Designing a nanobody against a HicB family antitoxin

The site on this type II HicB family antitoxin from Blautia obeum poses a mixed chemical problem. A helical face carrying a tryptophan lies beside a proline-glycine loop and a strand methionine, with charges of both signs around them. A binder has to cover the nonpolar surface without stranding polar groups. Nothing here is measured at the bench: structures and binding effects alike are computed predictions.

Target: MNYCIMMKYSAKENCYIVTVPDLPGCMADGKSPNEAYENVKNVIQEWIDTAMAAGRTIPEPSFGQDNF

Starting nanobody: DVQLQASGGGSVQAGGSLRLSCVASQNISNVFLLGWYRQVPGSQRERVALIQFKRISYAGSVEGRFTISRDNAKNSIYLQMNNLKPEDSAVYYCRAISDDDYWGQGTQVTVSS

Residues are numbered sequentially along each chain, without an antibody scheme. At the outset, the binder's Phe32 and Phe53 rest on the target helix, Leu33 and Ile97 on the loop, and Leu50 on the methionine. This design is the first lead, and each mutant is made from the current lead and compared with it.

1. Tyrosine in place of Phe53, in CDR2, seems to diminish predicted affinity. The phenylalanine lies against the target's Glu46, Trp47 and Thr50, whereas the mutant cannot be placed with confidence. The added hydroxyl may be hard to accommodate there, but no reliable structure shows this. The starting design remains the lead.

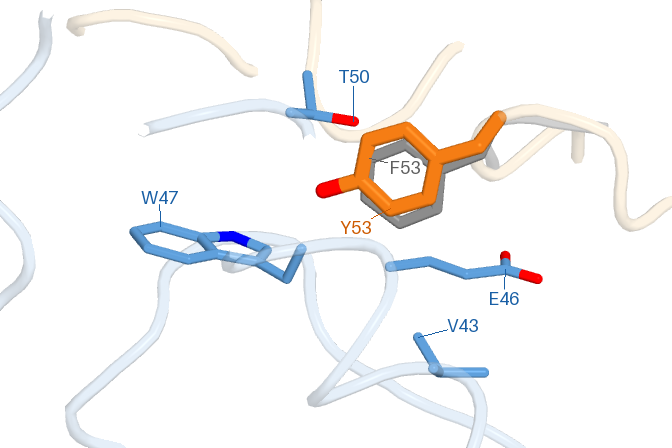
Tyrosine in place of Phe53 near target Glu46, Trp47 and Thr50, with the old side chain gray, the new one orange and target residues blue. Here and below, any dashes link polar atoms that lie close in one sampled model; the text follows the consensus of the predictions, so the two can differ.

2. With valine for Leu33, phenylalanine for Leu50, tyrosine for Phe53 and threonine for Ala59, predicted engagement of the target wanes sharply. The original residues meet the target's Gly25, Met27, helix and, marginally, Glu13, respectively. Again no dependable binding mode emerges. Tyr53 is already unfavorable alone, but the further loss cannot be assigned among the others, and none is kept.

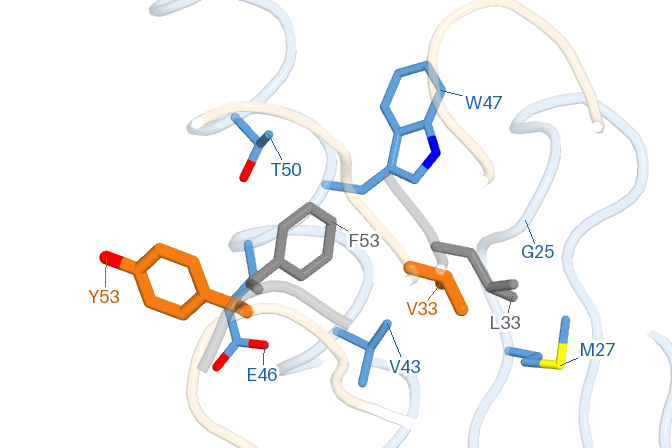
Tyrosine for Phe53 and valine for Leu33, with target Gly25, Met27 and Trp47.

3. Carrying threonine for Leu33, serine for Phe53, valine for Ile97 and glutamate for Asp99, the binder is improved in predicted binding. In CDR1, Thr33 still sits on the target's Gly25 and adds a hydrogen bond to its backbone, a good match for a residue with no side chain to grip. Ser53 only grazes the helix, while the binder's Phe32 moves from target Ala51 and Arg56 toward Val43 and Glu46. Val97 keeps the loop contacts, and Glu99 stays peripheral. The credit cannot be divided, and all four mutations pass into the new lead.

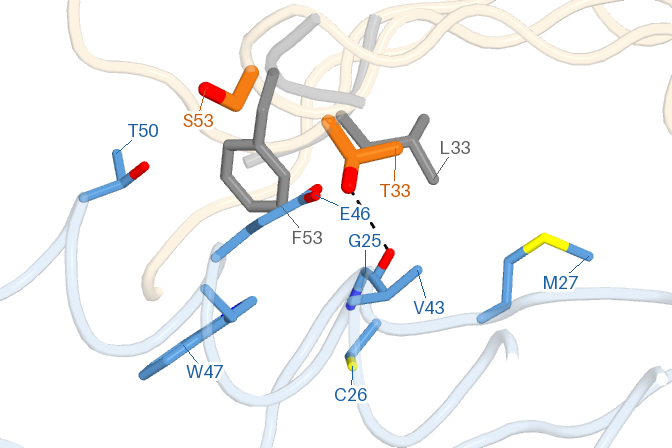
Serine for Phe53 and threonine for Leu33, with target Gly25, Met27, Trp47 and Thr50.

4. Alanine for Thr33, methionine for Leu50, glutamate for Ser98 and leucine for Glu99 together appear to lower computed affinity. Ala33 touches the target's Gly25 but has no hydroxyl to bond with it. Met50 still covers target Met27, and the two CDR3 positions lose their faint contact with target Arg56. The missing hydrogen bond is a plausible cause, though it is not tested alone. The lead stands.

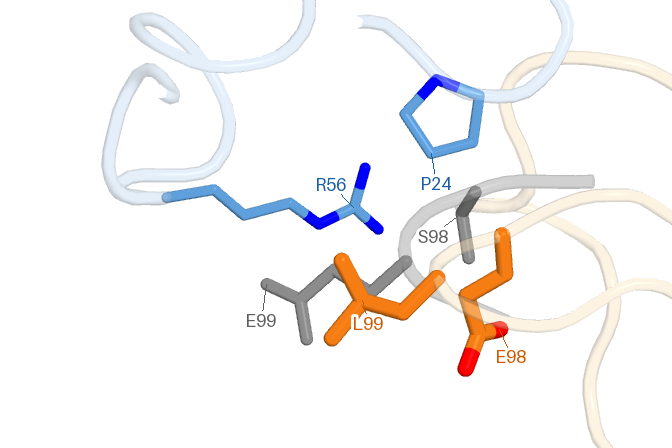
Leucine for Glu99 and glutamate for Ser98, with target Pro24 and Arg56.

5. With histidine in place of Ala59, modelled engagement persists essentially unchanged. The alanine hardly reaches the target's Glu13, whereas the imidazole lies against both Lys12 and Glu13, and the binder's Asn30 gains a backbone hydrogen bond to target Arg56. Extra contact with flexible, charged side chains may simply be worth little. Ala59 stays.

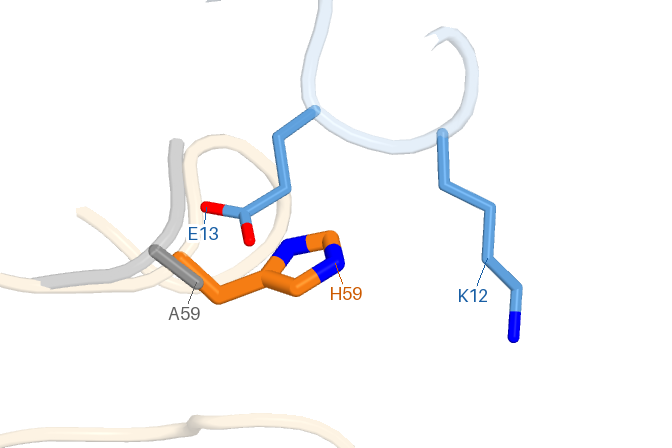
Histidine in place of Ala59, with target Lys12 and Glu13.

6. Given asparagine in place of Ser98, the binder is about level with the current lead in predicted binding. Either side chain merely brushes the target's Pro24 and Arg56, so one small, neutral, polar group replaces another at the rim. Serine is retained.

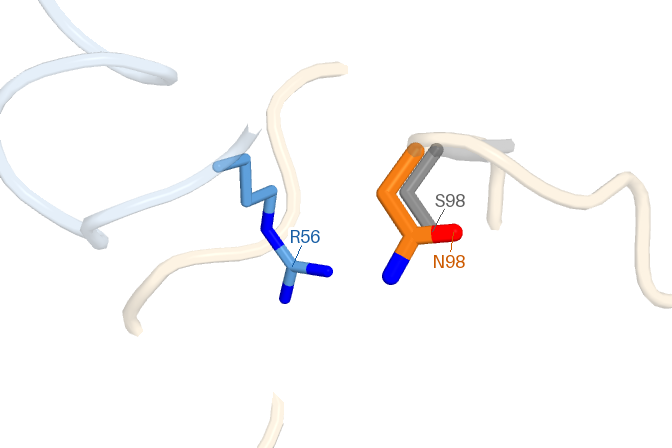
Asparagine in place of Ser98, with target Arg56.

7. Leucine in place of Val97, in CDR3, is predicted to weaken affinity. Both residues rest on the target's Pro24 and Gly25, so the contacts do not explain the loss. The shorter valine may fit this compact loop more comfortably, and it stays.

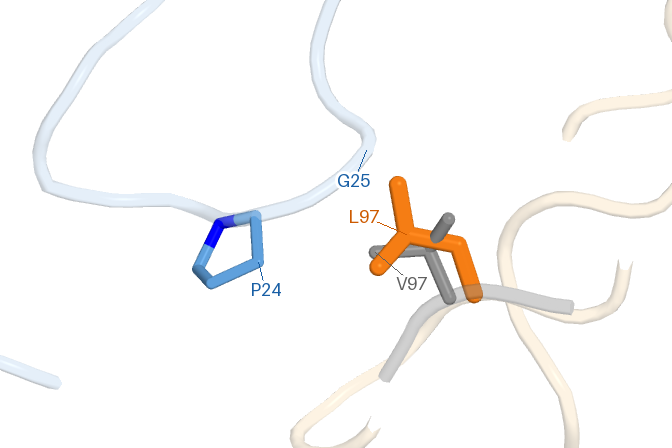
Leucine in place of Val97, with target Pro24 and Gly25.

8. With threonine in place of Phe32, in CDR1, computed engagement intensifies. The ring lay across the target's Val43, Glu46, Trp47 and Thr50. Threonine keeps Trp47 and Thr50, reaches Ala51 and Arg56, and hydrogen-bonds to Trp47 and Arg56. Elsewhere, the binder's Ser61 bonds to target Glu13 and its Val97 backbone to Arg56, while Gln52 and Val97 give up contacts with target Gly25. A methyl and a hydroxyl probably suit this patch because tryptophan offers both a nonpolar face and an indole NH. This mutant becomes the lead.

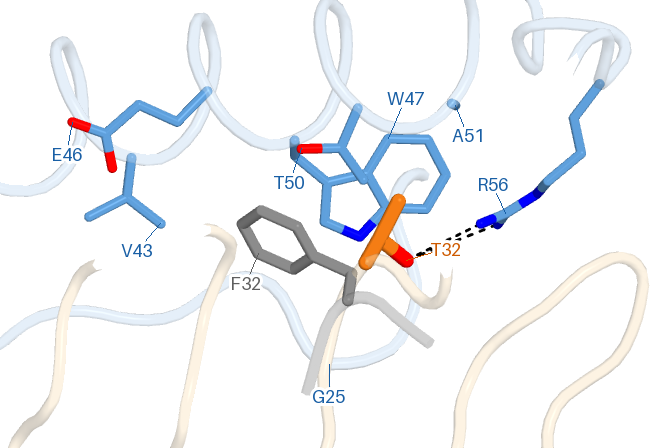
Threonine in place of Phe32, with target Trp47, Thr50, Ala51 and Arg56.

9. Bearing tryptophan in place of Leu50, in CDR2, the binder is severely impaired in predicted binding. Leucine meets only the target's Met27. The indole spreads onto Ile17 and Ala28 as well, but the binder shifts, pulling its Thr32 off target Thr50 and Ala51 and its Asn30 off Ala54. The added bulk seems to lever CDR1 away from the helix, so Leu50 is kept.

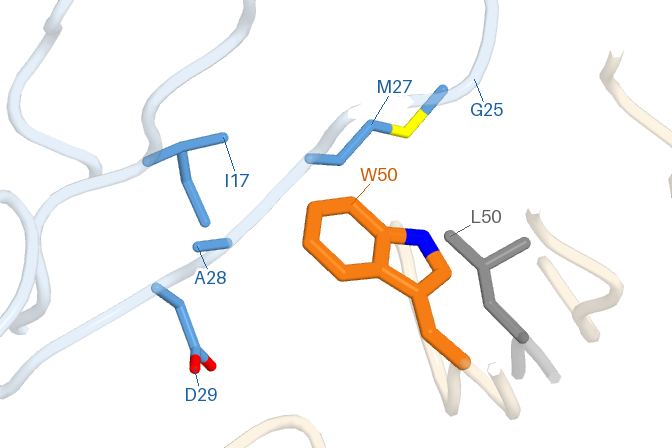
Tryptophan in place of Leu50, with target Ile17, Met27 and Ala28.

10. Aspartate in place of Ser98 seems to reduce modelled affinity. In the current lead, the Ser98 backbone hydrogen-bonds to the target's Arg56. Aspartate lies against that arginine without forming a salt bridge, and the bonds to it from the binder's Thr32, Val97 and position 98 disappear, although Asn30 gains one. The carboxylate may pay for losing water without finding a proper partner. The lead is unchanged.

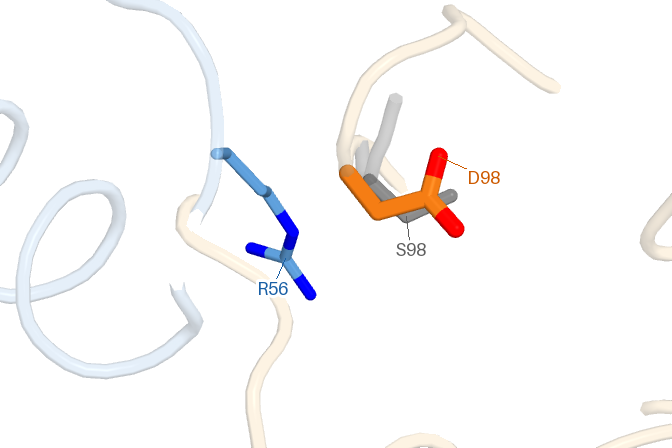
Aspartate in place of Ser98, with target Arg56.

11. With asparagine in place of Arg95, at the base of CDR3, predicted engagement falls steeply. The arginine only skims the target's Pro24 and Gly25, and asparagine makes no lasting contact. The binder's Thr32 and Val97 also let go of target Arg56. So large an effect from so light a contact suggests that Arg95 supports the binder's own loops. It is retained.

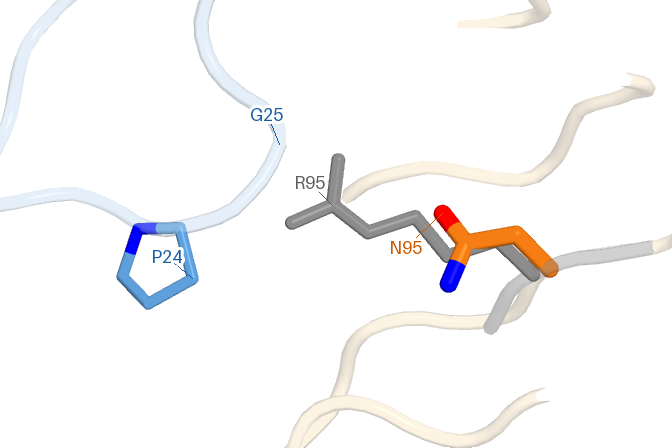
Asparagine in place of Arg95, with target Pro24 and Gly25.

12. Carrying glutamine in place of Val31, in CDR1, the binder is far poorer than the current lead in computed binding. Valine lightly touches the target's Thr50 and Arg56. The mutant docks differently, with glutamine just grazing target Thr57. A longer polar side chain may be incompatible with the original seating of CDR1, and it is not adopted.

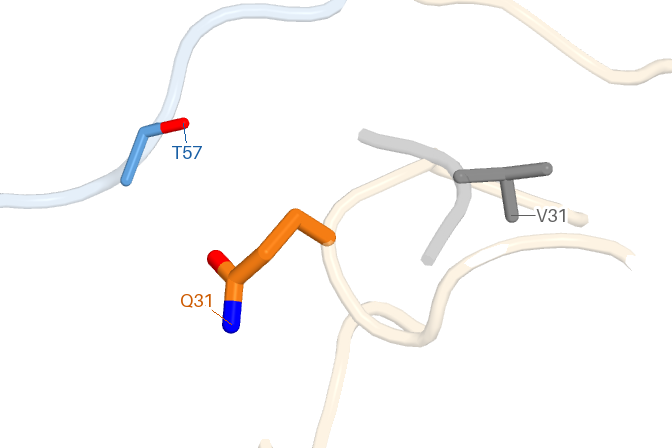
Glutamine in place of Val31, with the old binder laid onto the new pose and target Thr57 drawn.

13. Isoleucine in place of Arg95 appears to cut predicted affinity drastically. It loses arginine's light touch on the target's Pro24 and Gly25. The binder's Thr32 and Val97 again lose contacts with target Arg56, and its Asp101 leaves Pro24. Since neither a polar nor a nonpolar replacement serves, arginine's length or charge probably matters. The lead holds.

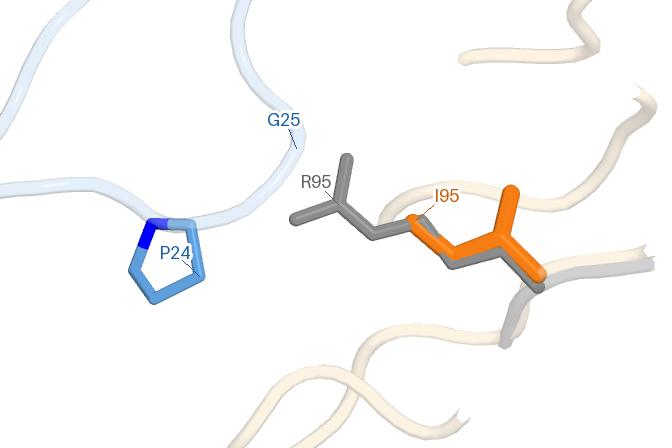
Isoleucine in place of Arg95, with target Pro24 and Gly25.

14. With alanine in place of Val31, modelled engagement strengthens. Like valine, it scarcely touches the target's Thr50 and Arg56. The binder's Asn30 gains a backbone hydrogen bond to Arg56 and its Gln52 settles on target Val43, while Thr32 and Val97 release Arg56. Those same releases accompany weaker mutants, so they cannot alone decide the outcome. Taken with the glutamine result, this suggests that a small side chain lets CDR1 sit better. Ala31 joins the lead.

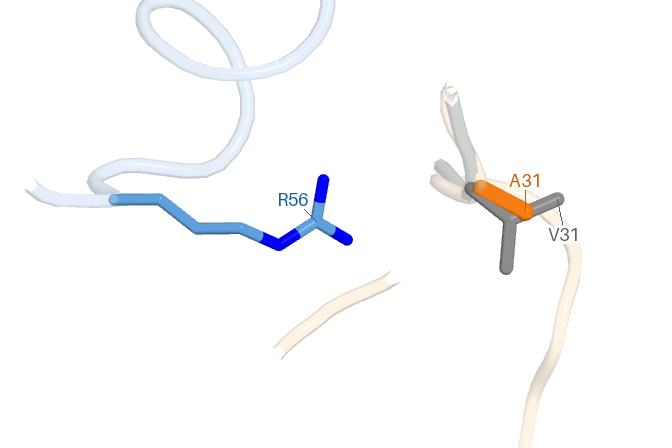
Alanine in place of Val31, with target Arg56.

15. Given phenylalanine for Asn30, phenylalanine for Thr32, tyrosine for Thr33 and isoleucine for Val97, the binder is greatly impaired in predicted binding. Phe30 loses the contact with target Ala54 and the backbone bond to Arg56. Phe32 and Tyr33 cover more residues but forfeit the hydrogen bonds to target Trp47 and Gly25, and Ile97 adds contact with Gly25. The binder shifts, and new polar contacts elsewhere do not compensate. Crowding in CDR1 is plausible, but the mutations are confounded, and none is kept.

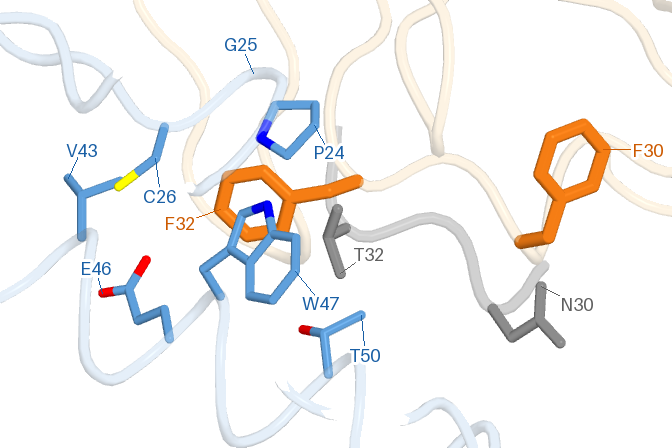
Phenylalanine for both Thr32 and Asn30, with target Gly25, Val43, Trp47 and Thr50.

16. Isoleucine in place of Val97 is expected to diminish affinity substantially. Both sit on the target's Pro24, but the binder's Asp101 loses its own contact with that proline. This modest change hardly explains the size of the loss, though the leucine result also points to limited room. The mutation may account for some of the preceding mutant's loss as well. Valine stays.

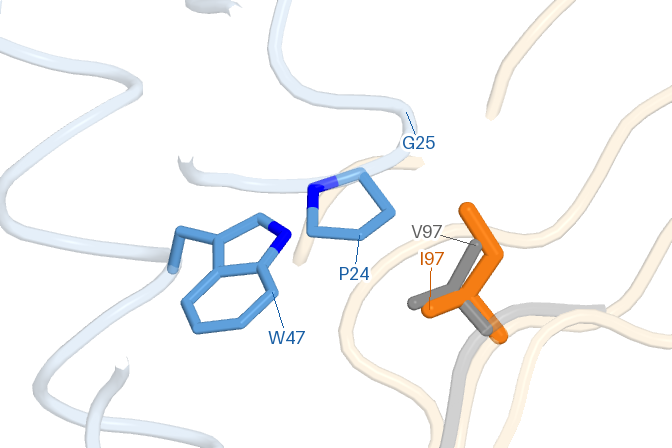
Isoleucine in place of Val97, with target Pro24, Gly25 and Trp47.

The best design is mutant 14, with a confidently modelled interface and predicted binding far better than at the start. It carries the mutations to Ala31, Thr32, Thr33, Ser53, Val97 and Glu99.

Final nanobody: DVQLQASGGGSVQAGGSLRLSCVASQNISNATTLGWYRQVPGSQRERVALIQSKRISYAGSVEGRFTISRDNAKNSIYLQMNNLKPEDSAVYYCRAVSEDDYWGQGTQVTVSS

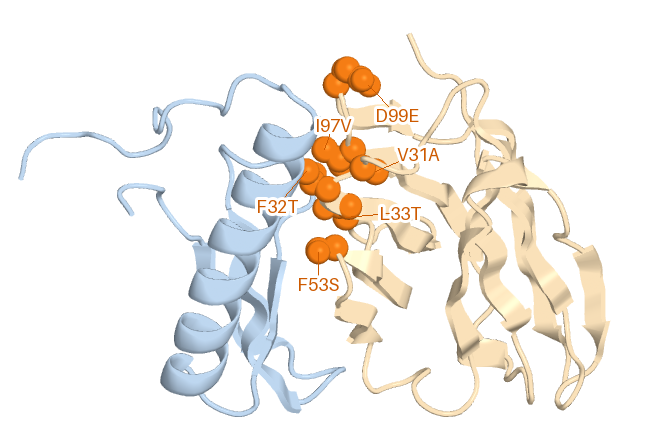
The whole final complex, with the target pale blue, the binder pale orange and side chains that differ from the start as orange spheres.

For this target, the predictions favor a compact CDR1 with well-placed hydroxyls: alanine at 31, threonine at 32 against the target's Trp47, and threonine at 33 on the Gly25 backbone, although the last is never tested alone. They favor valine at 97 on target Pro24, leucine at 50 on Met27, a neutral polar residue at 98 near Arg56, and keeping Arg95 despite its slight contact.

The modelled interface also relies on contacts that no mutant probes directly. The binder's Gln52 bonds to the target's Met27 backbone and its Ser61 to Glu13, while its Glu46, Arg47 and Arg55 form salt bridges with target Lys12, Asp29 and Glu46, respectively.

The predictions disfavor tryptophan at binder position 50, tyrosine at 53, phenylalanine at 32, glutamine at 31, aspartate at 98 and the larger aliphatic residues at 97. At this site they generally reward close fit and matched hydrogen bonds over added bulk.